The target is a DUF3846 domain-containing protein from Oscillospiraceae.

Target sequence: MSQWKITKLVLSLRRENKRPGETASIHQTYKEAEITPALLEDMRSLLLQGKITRVEIDNETEYIGMSIFIEGQKSQIGIVDEMNEVVYYYSNGSQSQKPVDIGSSTFEEWMICNQPETMLSILSKFIESGERLDTVLWESEEV

Starting minibinder: MSKEKFKFRLTSPKSGQEYLVEITIRKSNKKRYIVRARIYNIDEGEYFTLSFPYIRGREEAIEQAFALIEDFIN

A model of the two together, with the target as the first chain:
């Protein structure tokens, strides 16, 4: 019986008191041994405080990863499954292709999660099991 | 299936650290471009992956990828 585990984590934090020439974010990277329950609790706290702008999570054994772009109450969530050559996107159920910016990235409005608690639930489910939260809509694309 | 790879070296003007970057651009079956960047920090011997789940055009995909890479390495 295989067990799901995350092997890499990247947290991008919004820079406070940004000076000219500085980037918008500070990036923190963690290897498998550093991804502890304490770290994940700290990450959840930072997410609730609105201090995280991006999360990258990888399971390099299964070749599955999640990316979340975050700004304010908005987020965009994607899961890349390299072995099956499929990308999954959270869908809010609209079919609006109107552009929406999160940080310096542009997405279509239908991809936008406007409820932080939903984003956190999606994140928690993926960390726990590598599965998509089944109470929300997902769109898939072959790549 | 459209798939392109670009490999190049970047030096951070802020830190002086050097990176090897591999950008993969794929066109999905729904005509979106999906960009992934694998960024290898030569000085520290580690790599990271950045993913871009929606890009309307090829030039826009490349521009957004470079902007995110520059933000990440600086």
């Amino acid at each position: 019986m295989s067990q799901w585990k995350i092997t890499k984590l990247v947290l991008s934090l919004r820079r406070e008191n940004k000076r000219p020439g500085e980037t918008a974010s500070i990036h923190q990277t963690y290897k498998e041994a550093e991804i502890t329950p304490a770290l994940l609790e700290d990450m959840r706290s930072l997410l609730l405080q609105g201090k995280i702008t991006r999360v990258e999570i990888d399971n390099e054994t299964e070749y599955i990863g999640m990316s979340i772009f975050i700004e304010g109450q908005k987020s965009q969530i994607g899961i890349v499954d390299e072995m099956n050559e499929v990308v999954y996107y959270y869908s809010n159920g609209s079919q609006s292709q109107k552009p929406v910016d999160i940080g310096s990235s542009t997405f279509e409005e239908w991809m936008i999660c406007n409820q932080p608690e939903t984003m956190l639930s999606i994140l928690s489910k993926f960390i726990e099991s590598g599965e998509r939260l089944d109470t929300v809509l997902w769109e898939s694309e072959e790549v | 299936m459209s798939k392109e790879k670009f490999k190049f070296r970047l030096t951070s003007p802020k830190s002086g650290q050097e990176y090897l970057v591999e950008i993969t651009i794929r066109k999905s079956n729904k005509k979106r471009y999906i960009v992934r960047a694998r960024i290898y920090n030569i000085d520290e011997g580690e790599y990271f992956t950045l993913s871009f789940p929606y890009i309307r055009g090829r030039e826009e995909a490349i521009e957004q990828a470079f902007a995110l890479i520059e933000d990440f390495i600086n």

All structures and effects on binding described here are inferred by computation, and none has been observed.

The mutant Ser28Thr + Phe48Trp is far more likely to bind than the starting design, by the model. Thr28, on the binder's second strand, keeps the serine's hydrogen bond and packing with target Glu141. On the fourth strand, phenylalanine lay against target Thr29, whereas the larger tryptophan also reaches Lys8, Tyr30 and Lys31. This broader coverage is a plausible benefit, although the two changes are not tested separately. Both are carried forward as the parent sequence.

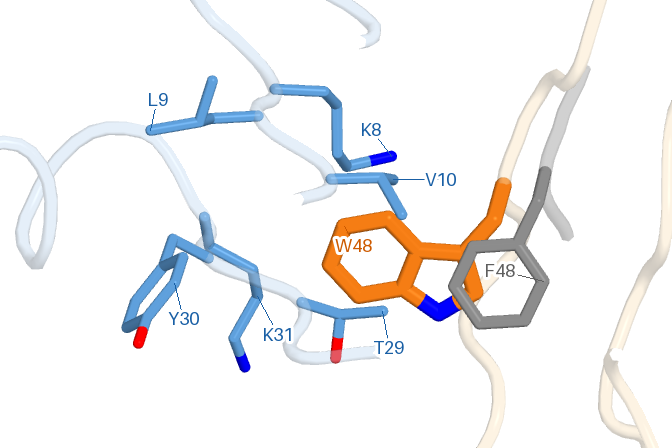
Phe48Trp beside target Lys8, Thr29, Tyr30 and Lys31, with the old side chain gray, the new one orange and the target blue. Dashes in these pictures mark polar contacts in a single prediction; the description keeps to bonds found in a majority of the models.

With Thr49Pro, predicted affinity falls. The threonine, also on the fourth strand, only grazes target Glu56 and Asp58, while proline rests against both and against Lys8. The binder's neighboring Leu50, however, loses its packing on target Val10 and Glu56, perhaps because proline constrains the backbone. The parent sequence is retained.

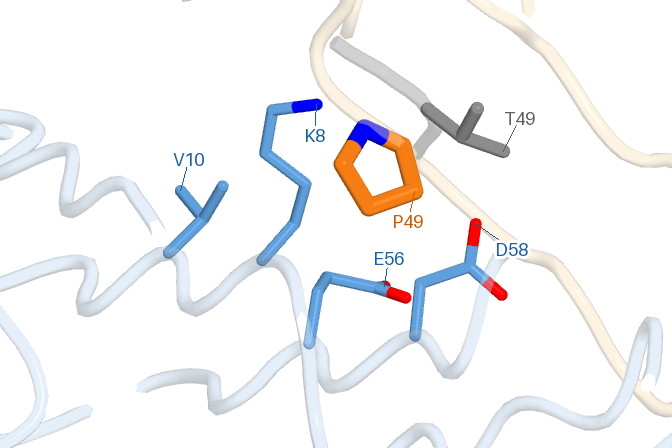
Thr49Pro with target Lys8, Val10, Glu56 and Asp58.

Tyr47Arg makes the design much less likely to bind, by the model. The tyrosine packs against and hydrogen-bonds to target Glu60, and its backbone bonds to Lys8. Arginine forms a salt bridge with Glu60 but brings positive charge close to Lys8, and binder Trp48 loses part of its packing. An uncharged ring may be better suited to a site flanked by both charges.

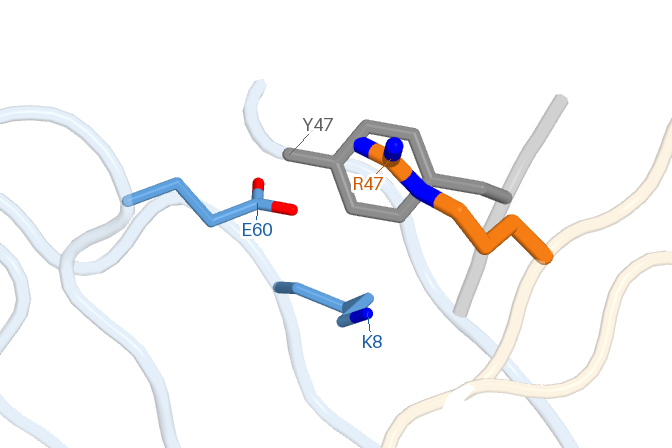
Tyr47Arg with target Lys8 and Glu60.

Predicted affinity falls sharply for Glu46Ser + Trp48Phe + Phe72Tyr. Serine gives up the glutamate's salt bridge to target Lys8, and Phe48 meets only Val10 in place of the tryptophan's broad patch. On the binder's helix, Tyr72 keeps target His27 but exchanges Thr29 for Val10. The whole binder also shifts, so the loss cannot be assigned to one change.

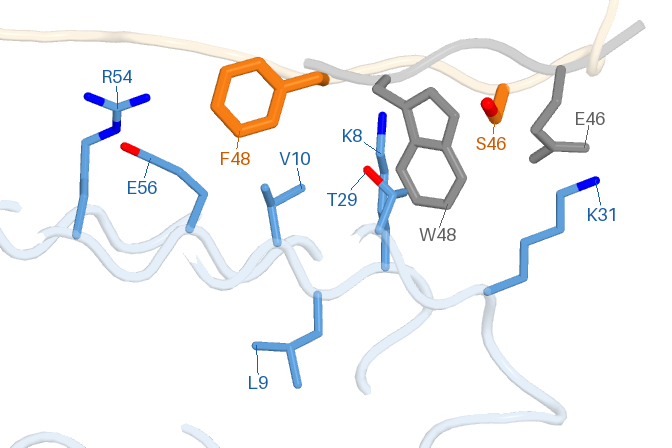
Trp48Phe and Glu46Ser near target Lys8, Val10, Thr29 and Lys31.

Tyr47Arg + Arg56Lys also lowers predicted affinity. Arg47 again replaces the tyrosine's packing on target Glu60 with a salt bridge, this time keeping the backbone bond to Lys8. Binder loop position 56 is marginal to the interface with either side chain. The decline is smaller than with Tyr47Arg alone, but again suggests that the charge pair does not replace the ring.

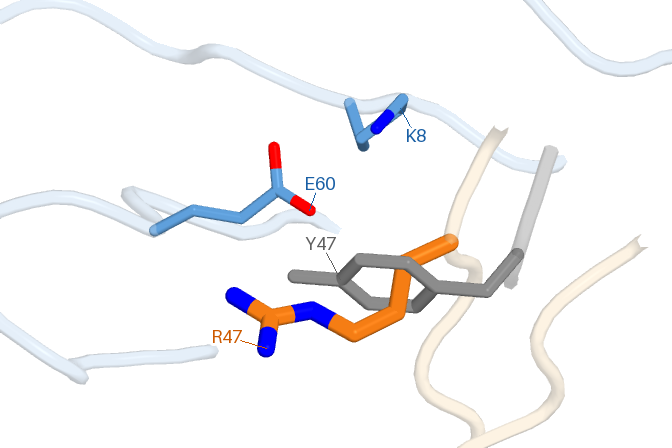
Tyr47Arg alongside target Lys8 and Glu60.

By the model, Met1Phe + Lys27His is far less likely to bind. The binder's terminal methionine lies against target Val143, and Lys27, on the second strand, brushes Glu142 and Val143. Neither replacement holds a steady contact. Binder Thr28 and Asn29 also lose hydrogen bonds to target Glu141 and Glu142, suggesting a loosened hold on the target's C-terminus.

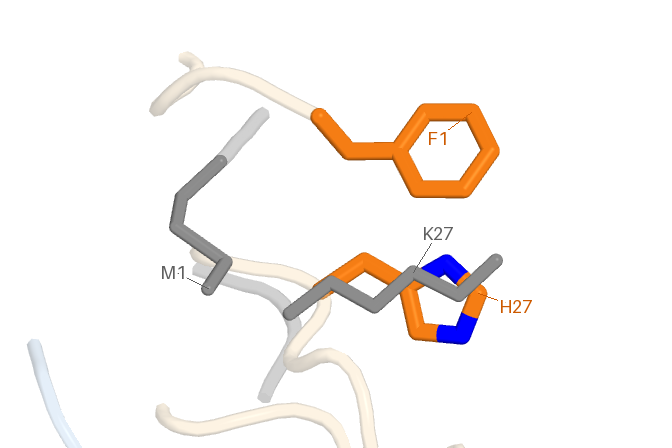
Met1Phe and Lys27His, with the earlier binder overlaid on the new pose and no target residue near enough to draw.

Trp48Ser produces a large fall in predicted affinity. Serine can hydrogen-bond to target Thr29, but cannot cover the surface that tryptophan spans from Lys8 to Lys31. Binder Glu46 and Tyr47 also lose interactions with target Lys8 and Glu60, respectively. As a single change, this supports the inference that a large ring at position 48 steadies this stretch of strand.

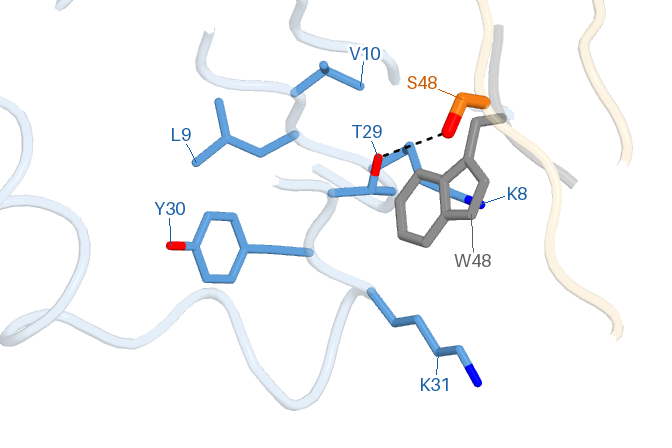
Trp48Ser with target Lys8, Thr29, Tyr30 and Lys31.

Thr28Met is far less likely to bind, by the model, and its placement on the target is too uncertain for contacts to be read. Serine and threonine both offer a hydroxyl to target Glu141. Methionine is longer and has none, which may account for the result.

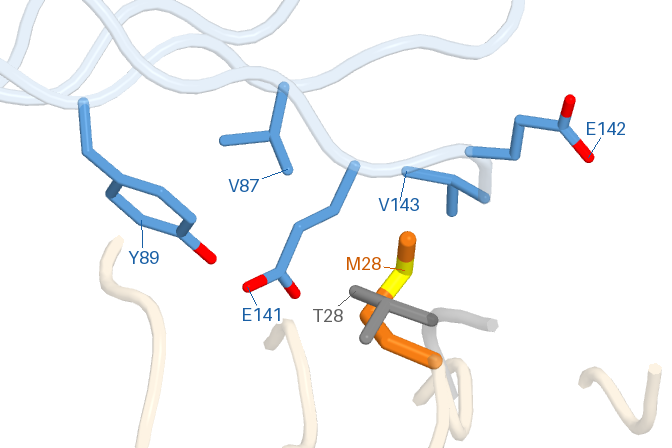
Thr28Met overlaid on the earlier design's pose, near target Val87, Tyr89, Glu141, Glu142 and Val143.

For Arg36Tyr + Glu70Tyr + Phe72Thr, predicted affinity falls steeply. On the third strand, Tyr36 lies against target Val80 and Glu82 but forfeits the arginine's salt bridge to Glu82. Helix position 70 stays at the fringe of target Thr23. Thr72 makes a backbone hydrogen bond to target His27 in place of the ring's packing on His27 and Thr29. Either the lost charge pair or the lost ring could contribute.

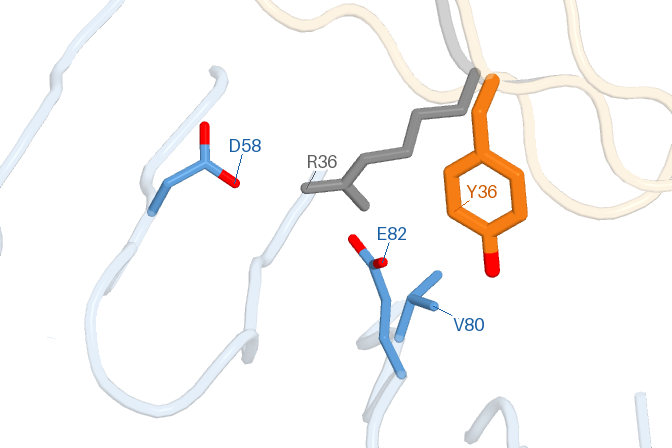
Arg36Tyr with target Asp58, Val80 and Glu82.

The model rates Leu50Ile + Phe72Leu much less likely to bind. Leu50 sits against target Val10 and Glu56, whereas isoleucine, branched closer to the backbone, makes only glancing contacts. Leu72 likewise scarcely reaches target His27, and binder Asn29 releases target Glu142. Both changes preserve hydrophobicity, so shape appears to matter at one or both sites.

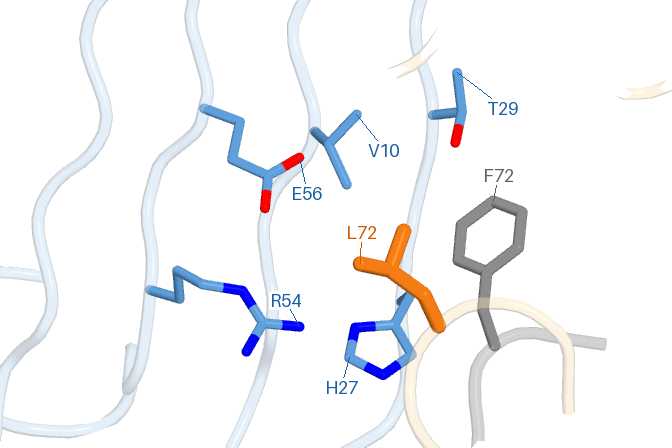
Phe72Leu with target Val10, His27, Thr29 and Arg54.

A large drop in predicted affinity accompanies Arg56Ser + Phe72Val. Ser56 loses the arginine's faint contact with target Pro99 and Thr106, and Val72 keeps His27 but not Thr29. Binder Glu46 also parts from target Lys8 and Lys31. Every replacement of Phe72 has given up packing on target Thr29, though always alongside other changes.

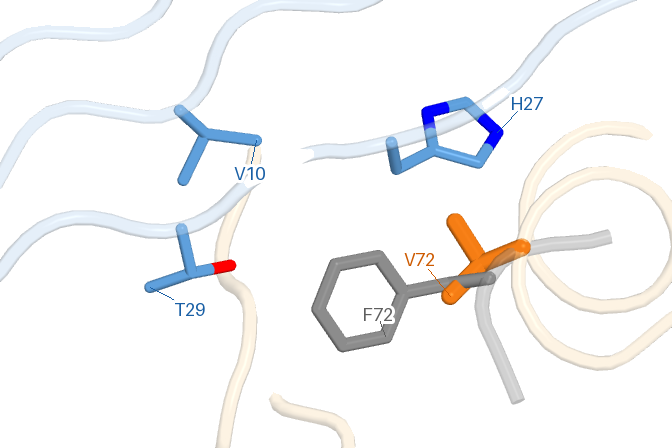
Phe72Val with target Val10, His27 and Thr29.

Asn29Arg is less likely to bind, by the model. In the loop after the binder's second strand, asparagine packs against target Glu142 and hydrogen-bonds to its backbone, and the two main chains bond as well. Arginine merely skims Glu141 and Glu142. Backbone pairing seems more valuable here than a charge complementary to the glutamates.

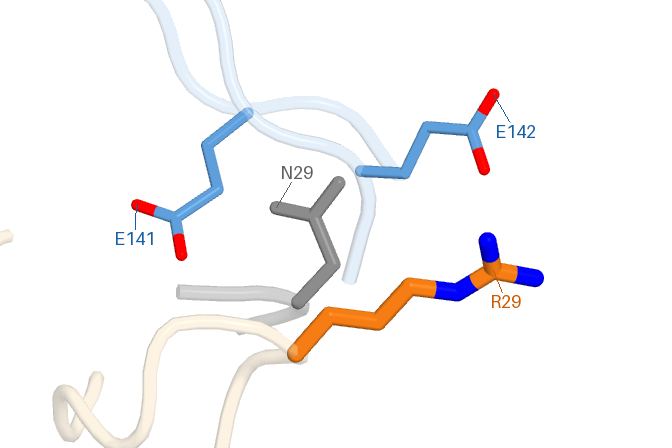
Asn29Arg with target Glu141 and Glu142.

Met1Trp + Arg26Gln + Tyr54Trp greatly reduces predicted affinity. Trp1 loses the contact with target Val143, while Gln26 preserves the arginine's packing there. Binder loop residue Tyr54 nestles among target Tyr89, Phe107, Glu108 and Met111 and hydrogen-bonds to Glu108, but tryptophan only grazes Ser105 and Thr106. The larger ring may not fit this site, although its effect is not isolated.

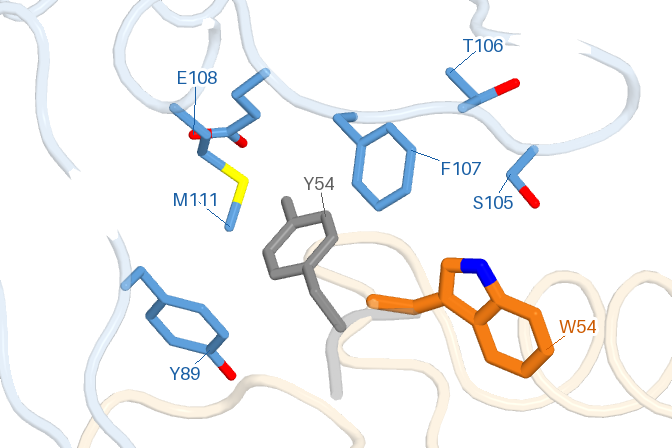
Tyr54Trp with target Tyr89, Ser105, Thr106, Phe107, Glu108 and Met111.

Predicted affinity falls with Pro53Arg. This loop proline packs against target Ser67, Phe69 and Gly78, and its backbone bonds to Tyr89. Arginine finds hydrogen bonds to Gln76 and the Ser67 backbone, but binder residues 50 to 52 lose contacts with target Val10, Arg54 and Phe69. The compact proline probably helps to position the preceding strand.

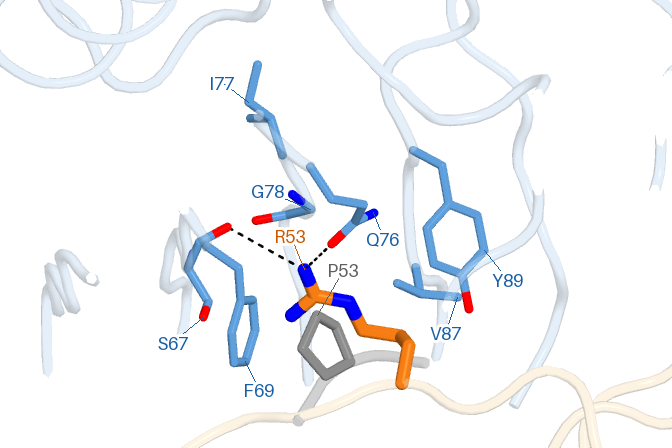
Pro53Arg with target Ser67, Phe69, Gln76, Gly78 and Tyr89.

Ile34Val + Arg38Tyr + Thr49Pro raises predicted affinity. On the third strand, Val34 keeps the isoleucine's contacts with target Val87 and Val143 and adds Val80. Tyr38 hydrogen-bonds to target Glu82, where arginine had no stable partner. Pro49 packs against target Lys8 and Asp58, and binder Arg36 gains a salt bridge to target Glu56. Since proline alone was unfavorable, the gain presumably comes from the other changes or from the combination. All three enter the parent sequence.

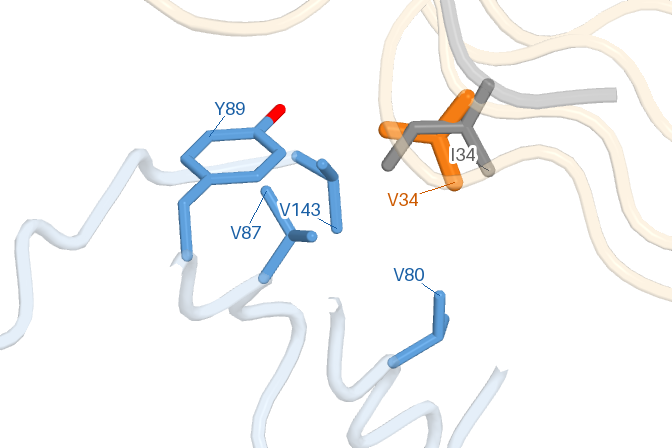
Ile34Val with target Val80, Val87, Tyr89 and Val143.

With Leu50Phe, the design is more likely to bind, by the model, and the change is kept. Phenylalanine retains the leucine's packing on target Val10 and Glu56 but not on Arg54, and binder Arg26 loses a salt bridge to target Glu82. The contacts do not explain the gain, though a flat ring may fit this sheet surface more closely.

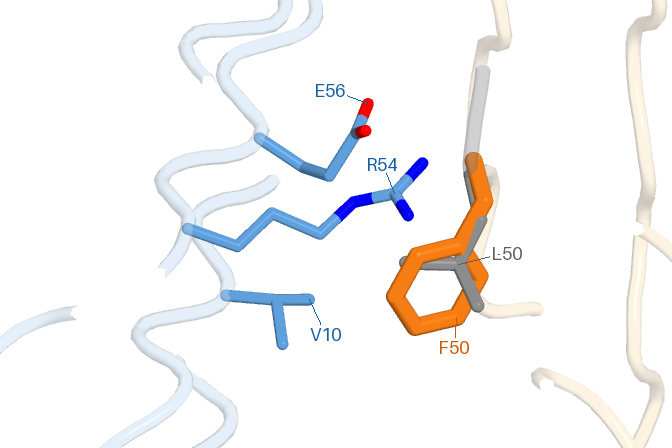
Leu50Phe with target Val10, Arg54 and Glu56.

The best design therefore carries Ser28Thr + Ile34Val + Arg38Tyr + Phe48Trp + Thr49Pro + Leu50Phe. Its predicted affinity is far above that of the starting design, and its interface is modelled with confidence.

Final sequence: MSKEKFKFRLTSPKSGQEYLVEITIRKTNKKRYVVRAYIYNIDEGEYWPFSFPYIRGREEAIEQAFALIEDFIN

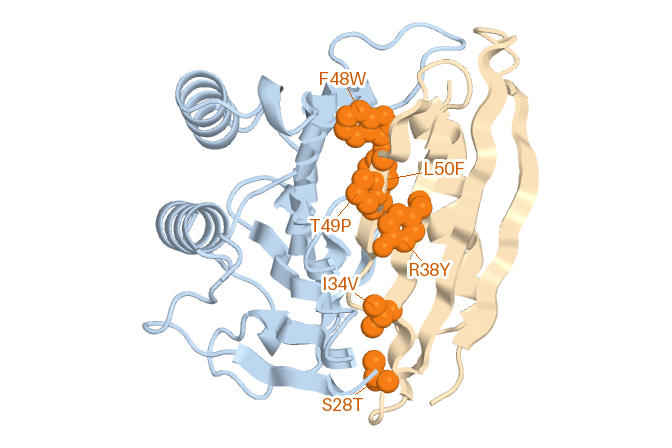
The final complex, with the target pale blue, the binder pale orange and side chains that differ from the start shown as orange spheres.

Against this target, the predictions favor aromatic side chains along the binder's fourth strand: Tyr47 near target Lys8, Trp48 across Lys8, Val10 and Thr29 to Lys31, and Phe50 over Val10 and Glu56. They also favor compact Pro53 at target Gly78, a small hydroxyl-bearing residue at binder position 28 for target Glu141, and Asn29 paired with the backbone of target Glu142.

Evidence from combined changes alone supports keeping binder Tyr54 against target Phe107, Glu108 and Met111, Phe72 against His27 and Thr29, and Met1 against Val143. It similarly supports Val34 among the target's valines, Arg36 and Tyr38 at target Glu82, and Glu46 at target Lys8. The predictions disfavor arginine at binder positions 29, 47 and 53, serine at 48, methionine at 28, and Pro49 introduced on its own. In these models, a new charge or hydrogen bond seldom compensates for lost packing or backbone pairing.